User: The target is Arabidopsis thaliana ubiquitin carboxyl-terminal hydrolase 3.

Target sequence: MATASESSSSKRWLPLESNPDVMNQYLWGLGLAPDEAECNDVYGLDDELLEMVPKPVLAVLFLYPITKKSEEERIEQDKEIKEKVHSDKVYFMKQTVGNACGTIGLLHAIGNITSEIKLSDGSFLDRFFKSTANMTPMERAKFLENDSQIEDAHSVAVIAGDTPASEDADTHFICLACVEGELYELDGRKAGPISHGASSPATLLKDATKVIKKMIEKNPGSLNFNLIAISKRT

Starting minibinder: MKSRRERRRERRREQAAEALEIIEAKARRIAEEQGASEEEAERLLRAVRIIFRYFVRHHKLFPLVSRDFLQALLRFLRLLQ

Structure prediction before any mutation:
Amino acid sequence: MATASESSSSKRWLPLESNPDVMNQYLWGLGLAPDEAECNDVYGLDDELLEMVPKPVLAVLFLYPITKKSEEERIEQDKEIKEKVHSDKVYFMKQTVGNACGTIGLLHAIGNITSEIKLSDGSFLDRFFKSTANMTPMERAKFLENDSQIEDAHSVAVIAGDTPASEDADTHFICLACVEGELYELDGRKAGPISHGASSPATLLKDATKVIKKMIEKNPGSLNFNLIAISKRT
Amino acid sequence: MKSRRERRRERRREQAAEALEIIEAKARRIAEEQGASEEEAERLLRAVRIIFRYFVRHHKLFPLVSRDFLQALLRFLRLLQ
């Protein structure tokens, strides 16, 4: 008698560092030309510091701490997401791989700005978005989970960081992007996109900052935040 | 000739230096508003530089460089005198 211990796959990667140099090299290797867009640090949320960020900003990645309070809020939000209609033009995927949120955050960002940037023909990103265009969020998650090329690229990006990675990460990446005039929060741990109201490409960074300030205020005492802007190059 | 990666790292360091100048200006303004002595203001600026460099090195958002944070840091430094 053979016991098959094929558990449902519960892969766990090492987490990406919120490092724009690492993310740029990672995206470039996946098919985003350096002259199309780049990741930049956001050093603070005051207007003067936001003005430093190269413009236009196409998307932002936000790192925040996983706490009992943030998890309780996520669970409550998931109940409400089922009741909302969101644009079918929003590219969204679920997360099934532990600690993949940095890669998923980047895929959310790039997947929702494909009209603003050009991906190299035949590159991983080009093929990935074409292959997953008509998939459900969970199908996209499984497609990513089974792709060894992205898993290897993610592992290389982890090694390139300035700090050691640990499987026991207690932070999470999400993406904030403007899609069809609305600001969306894209978090693969949630049931779907969350609209935060009207926005535009020109106001995206400031509009995202309002959401981010609220999330920071809900986690008093934590310093485990980071914000990266993806800016178009011209 | 420097690589594209090396040039971007230099730009990031320059951007970080510019951000620190902005933060130092804010910290000095807040110290003035709170009636800080010159010595207290210098102590605040030194603390801000150390904290900022730590957060940049560890890739953490120094978004806590808000008015409230800088005021709290000044109050804390006054208690240590």

Advisor: All structures and binding effects here are inferred by computation rather than observed.

User: If we make Lys60→Arg in the binder, do we lose affinity?

Advisor: No, we gain a little predicted affinity, and this variant becomes the parent. Lys60, in a binder loop, only grazes the target. Arginine rests against target Leu63 and Asn224 and hydrogen-bonds to the latter, so its broad guanidinium group may fit here slightly better.

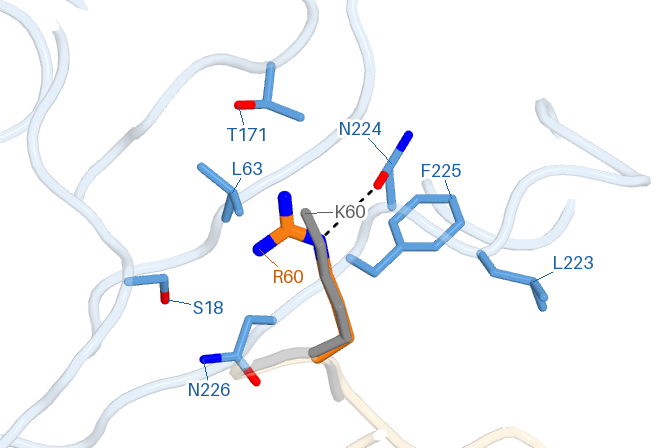
Lys60→Arg near target Leu63 and Asn224, with the old side chain gray, the new one orange and target residues blue. Only one of the repeated predictions is pictured each time, with dashes for its possible hydrogen bonds; the text goes by what most predictions agree on, which may be fewer bonds.

User: Do Ala25→Gly, Phe55→His and His59→Asn strengthen binding?

Advisor: No, predicted binding stays about the same, so the parent stays. Binder position 25 has no steady target contact, and His55 largely gives up phenylalanine's packing against target Leu223. In the loop, Asn59 trades histidine's hydrogen bonds to target Asn19 and Asp162 for one to Glu17.

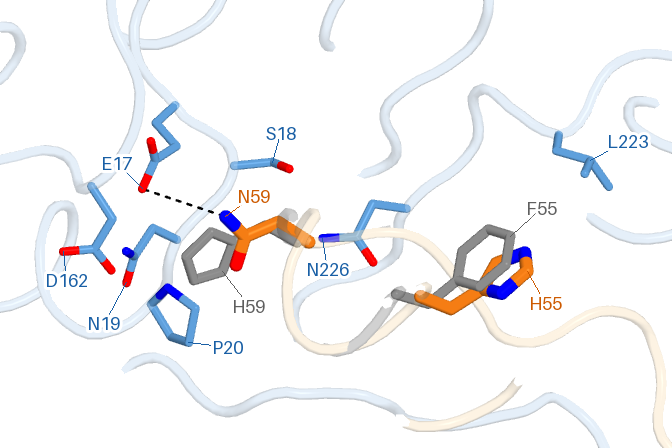
His59→Asn and Phe55→His, with target Glu17, Asn19, Asp162 and Leu223.

User: Is the variant with Gln15→Lys, Phe52→Tyr and His59→Asn a stronger binder?

Advisor: No, it is predicted to bind about as well and is set aside. Lys15, in the binder's first helix, settles against target Tyr43, while Tyr52, in the second, mostly loses contact with that ring. Asn59 again bonds to target Glu17. The gains and losses may cancel.

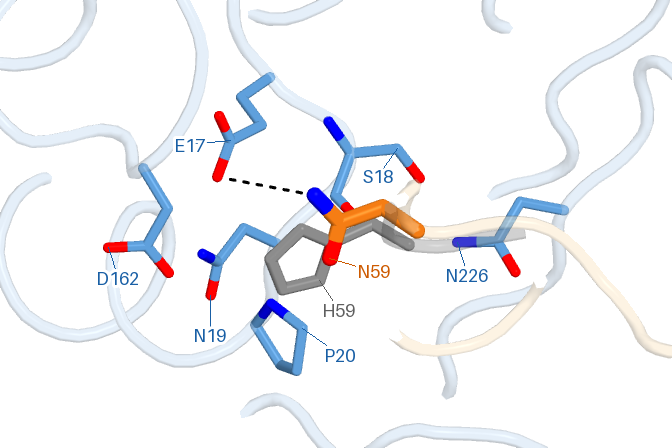
His59→Asn beside target Glu17, Ser18 and Asn226.

User: If we make Ala16→Met, Leu61→Gln and Phe62→Val, do we lose affinity?

Advisor: Yes, predicted affinity falls sharply, and the changes are dropped. Binder Leu61 lies against target Tyr43 and Leu45 and pairs its backbone with that of Phe225. Glutamine loses these contacts and the binder shifts, although Met16 and Val62 both touch target Tyr43. Putting a polar amide on a hydrophobic patch is a plausible cause, but it is not isolated.

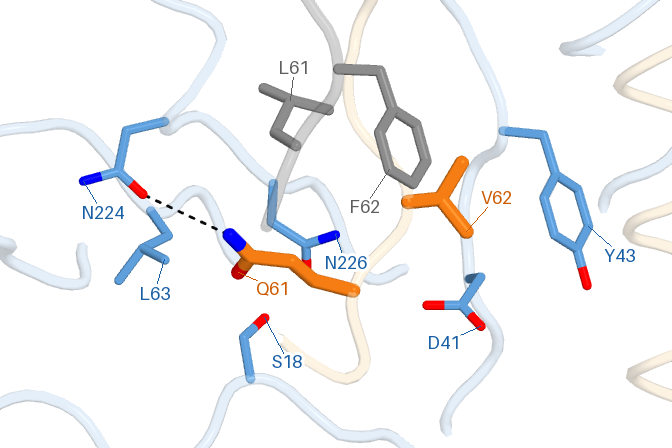
Leu61→Gln and Phe62→Val near target Tyr43, Asn224 and Asn226, with the old binder overlaid on the new pose.

User: Do Arg12→His, Arg60→Asp and Phe62→Val strengthen binding?

Advisor: No, modelled binding gets weaker, and the parent stands. His12 gains hydrogen bonds to target Asp21 and Asn40, and Val62 gains packing. However, Asp60 loses arginine's hold on target Leu63 and Asn224, and binder Leu61 loses contacts with target Leu45 and Asn226. Disturbing the loop may outweigh the gains.

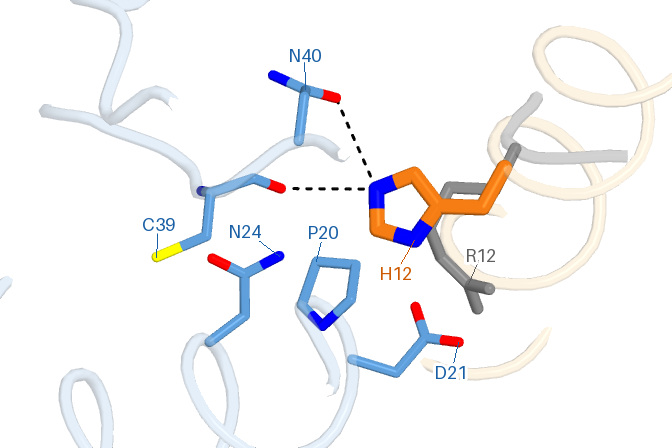
Arg12→His among target Pro20, Asp21, Cys39 and Asn40.

User: Is the variant with Phe52→Tyr, His59→Asn and Val65→Ser a stronger binder?

Advisor: Yes, it is predicted to be stronger and becomes the parent. Tyr52 stays against target Tyr43, and Asn59 bonds to target Glu17. In the loop, Ser65 exchanges valine's packing against target Gly44 and Leu49 for a hydrogen bond to Asp46. The first two changes bring no gain alongside Lys15, which suggests that serine's hydroxyl helps in this combination.

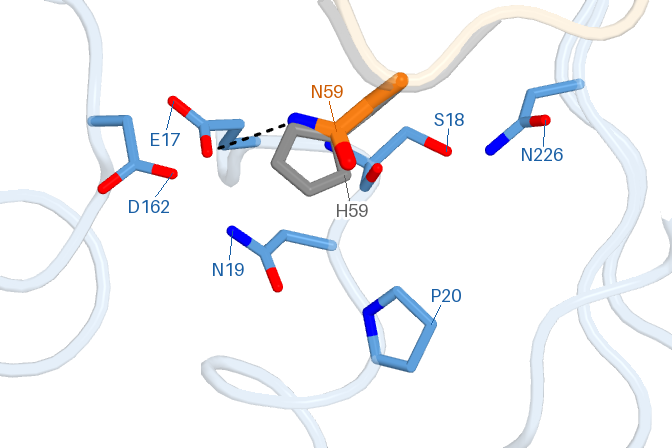
His59→Asn with target Glu17, Ser18, Asn19 and Asn226.

User: If we make Arg11→Glu, Gln34→Glu and Glu42→Gln, do we lose affinity?

Advisor: Yes, computed affinity falls, so none is kept. Arg11, in the binder's first helix, forms a salt bridge with target Glu38 that a like-charged glutamate cannot make. Binder positions 34 and 42 have no steady target contact, making the charge reversal the likeliest cause.

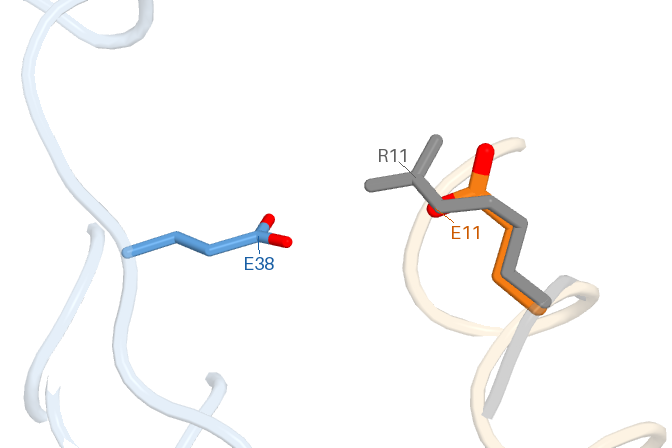
Arg11→Glu near target Glu38.

User: Does His58→Arg strengthen binding?

Advisor: No, predicted binding stays about the same, and the parent is unchanged. At this position, at the end of the binder's second helix, neither side chain holds a contact with the target.

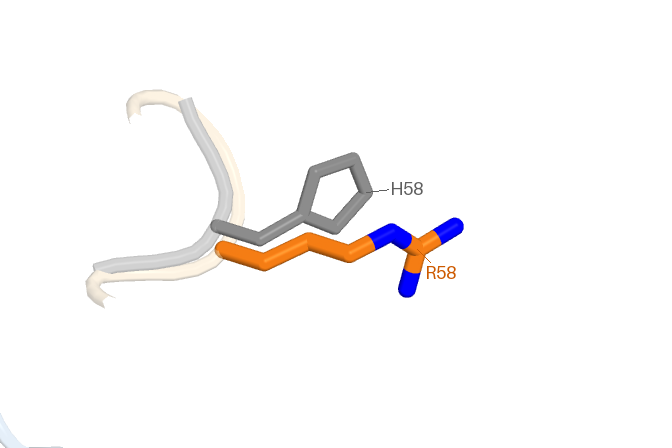
His58→Arg, with no target residue close enough to draw.

User: Is the variant with Arg8→Tyr, Ile22→Val and Ser65→Ile a stronger binder?

Advisor: No, it is expected to bind about as well and is not kept. Tyr8 replaces a salt bridge to target Asp21 with packing, and the shorter Val22 loses target Met52. Ile65 packs against target Asp46 and Leu49 in place of serine's hydrogen bond, so that bond appears replaceable.

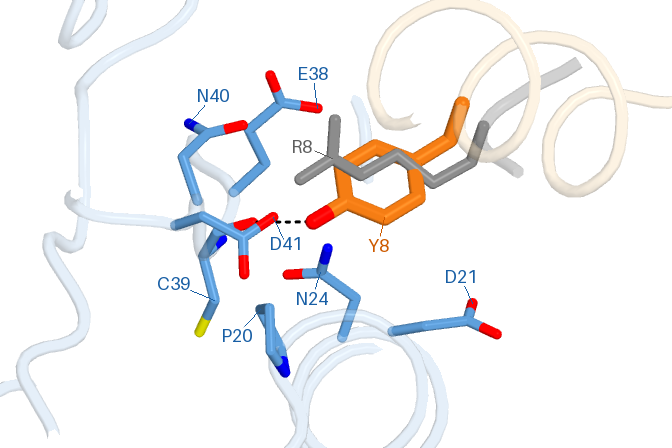
Arg8→Tyr beside target Asp21, Glu38 and Cys39.

User: If we make Arg9→Lys, Gln15→Lys and His58→Arg, do we lose affinity?

Advisor: No, predicted affinity rises slightly, giving a new parent. Lys9 forms a salt bridge with target Asp162 and Lys15 lies against target Tyr43, whereas the old side chains only brush the target. Arg58 still has no steady contact, so the lysines are the likelier contributors.

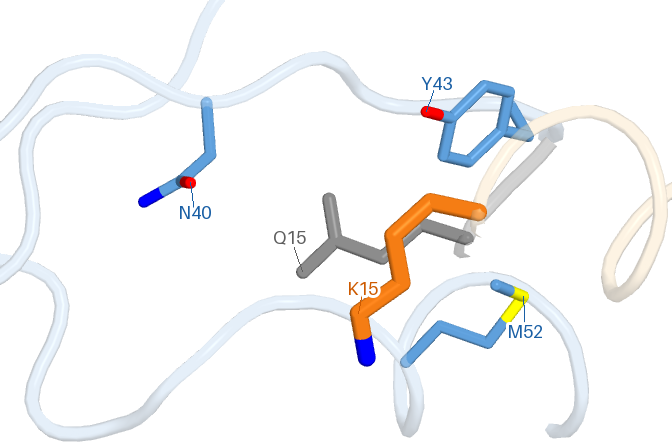
Gln15→Lys with target Asn40, Tyr43 and Met52.

User: Do Lys26→Tyr, Arg60→Phe and Ser65→Leu strengthen binding?

Advisor: No, modelled binding gets far weaker, and the variant is dropped. Tyr26 hydrogen-bonds to target Asp46 but loses lysine's salt bridge there, Phe60 loses target Leu63 and Asn224, and Leu65 swaps the bond to target Asp46 for backbone bonds to Tyr43 and Leu45. The binder shifts, perhaps because three bulky, uncharged replacements together fit these polar sites poorly.

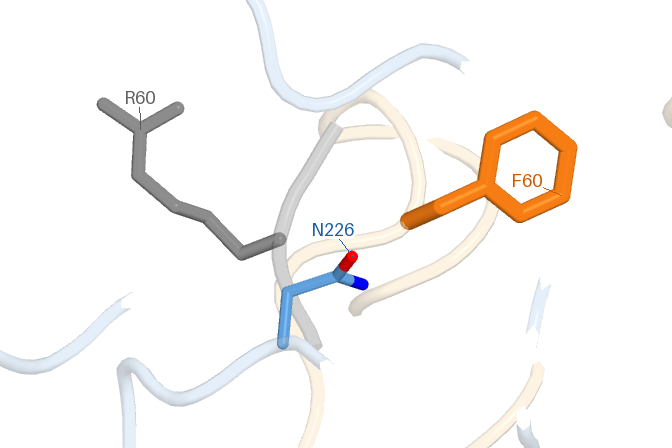
Arg60→Phe near target Asn226, with the old binder overlaid on the new pose.

User: Is the Lys26→Met variant a stronger binder?

Advisor: No, it is predicted to bind about as well, so Lys26 stays. Methionine gives up this first-helix salt bridge to target Asp46 but lies against Asp46 and Glu48, suggesting that the charge is dispensable.

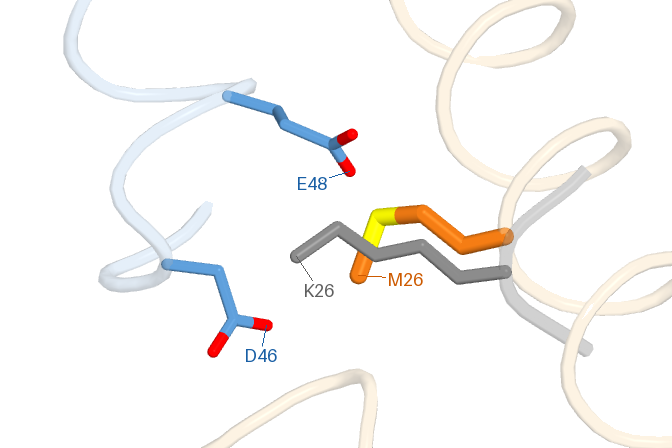
Lys26→Met beside target Asp46 and Glu48.

User: If we make Glu32→Ala, do we lose affinity?

Advisor: No, predicted affinity is kept, though the change is not carried forward. Neither residue steadily touches the target from this spot late in the binder's first helix.

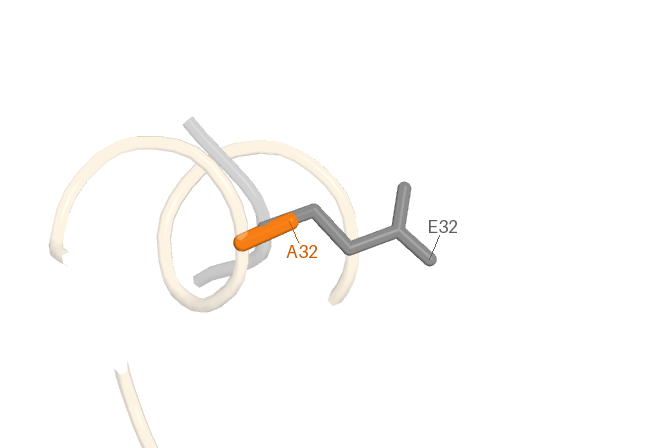
Glu32→Ala, with no target residue near enough to show.

User: Do Phe55→His, Leu64→Ala and Phe76→Glu strengthen binding?

Advisor: No, computed binding gets weaker, and the parent stays. His55 only skims target Leu223, and binder Phe62 loses its contact there too. Binder Leu64 and Phe76 have no steady target contacts, so any effect of replacing them would probably be indirect.

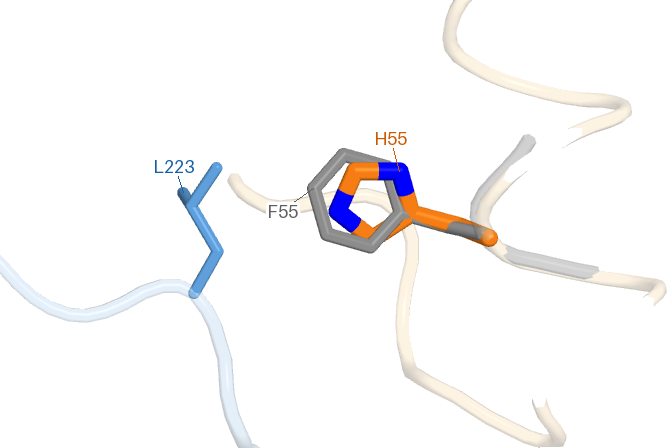
Phe55→His next to target Leu223.

User: Is the variant with Phe55→His alone a stronger binder?

Advisor: No, it is predicted to be weaker and is dropped. The smaller, more polar ring probably covers hydrophobic target Leu223 less well. The same change shows no net cost alongside Gly25 and Asn59 in an earlier parent, so its surroundings seem to matter.

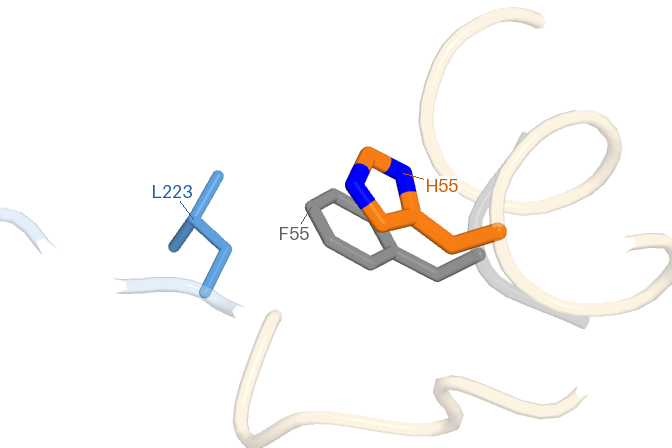
The single change Phe55→His, with target Leu223.

User: If we make Lys15→Gln, Arg60→Leu and Pro63→Val, do we lose affinity?

Advisor: No, modelled affinity holds, and the parent remains. Gln15 loosens from target Tyr43 and Leu60 has no steady contact, while binder Val63 reaches target Leu223 in a shifted pose. That new hydrophobic contact may offset the losses.

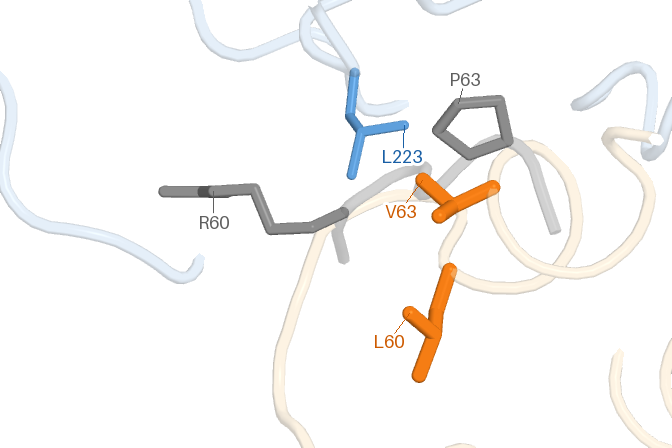
Arg60→Leu and Pro63→Val near target Leu223, with the old binder overlaid on the new pose.

User: Do Arg5→Ser, Lys9→Arg and Lys26→Ser strengthen binding?

Advisor: No, predicted binding stays about the same, and they are not kept. Ser5 gains a hydrogen bond to target Gln25, but the lysines' salt bridges to target Asp162 and Asp46 disappear. The contacts do not clearly explain why this costs so little.

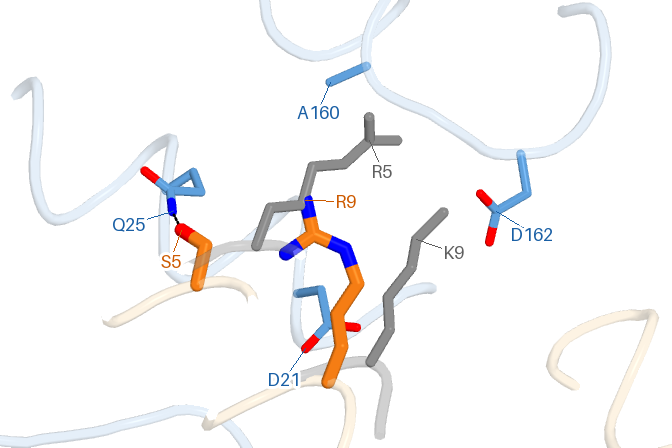
Arg5→Ser and Lys9→Arg with target Asp21, Gln25, Ala160 and Asp162.

User: Which design is best overall?

Advisor: It carries Arg9→Lys, Gln15→Lys, Phe52→Tyr, His58→Arg, His59→Asn, Lys60→Arg and Val65→Ser. It is predicted to bind far better than the start, with a confidently modelled interface.

Final sequence: MKSRRERRKERRREKAAEALEIIEAKARRIAEEQGASEEEAERLLRAVRIIYRYFVRRNRLFPLSSRDFLQALLRFLRLLQ

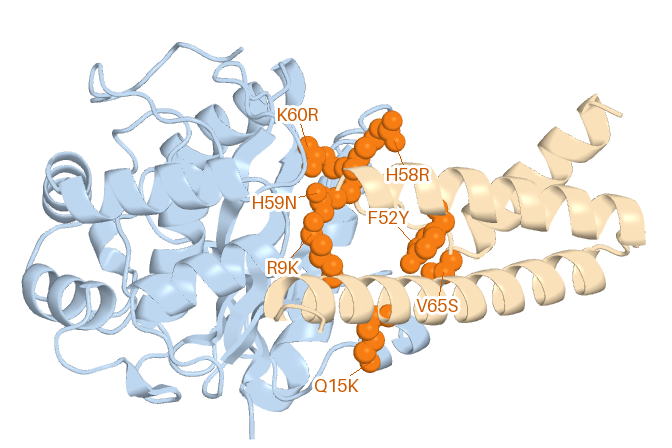
The final complex, with the target pale blue, the binder pale orange and the changed side chains as orange spheres.

User: What does this target want from a binder?

Advisor: The predictions favor a hydrophobic center with polar edges. On the binder's first helix, Ala16, Ala19, Ile22, Ile23 and the long side chain of Lys15 cover target Tyr43, Leu49 and Met52. Binder Leu61 adds nonpolar packing against target Tyr43 and Leu45, with backbone bonds to Phe225 and Asn226. Phenylalanine at binder position 55 suits target Leu223.

Around that center, they favor basic side chains facing the target's acidic residues, arginine slightly over lysine at binder position 60, and a combination that includes the small hydrogen-bonding residues Asn59 and Ser65. Binder positions 26, 32 and 58 tolerate the single changes tried.

They disfavor histidine at binder position 55. On the less direct evidence of combined changes, they also argue against a polar residue at 61, acids at 11 or 60, and bulky uncharged residues at 26, 60 and 65 together.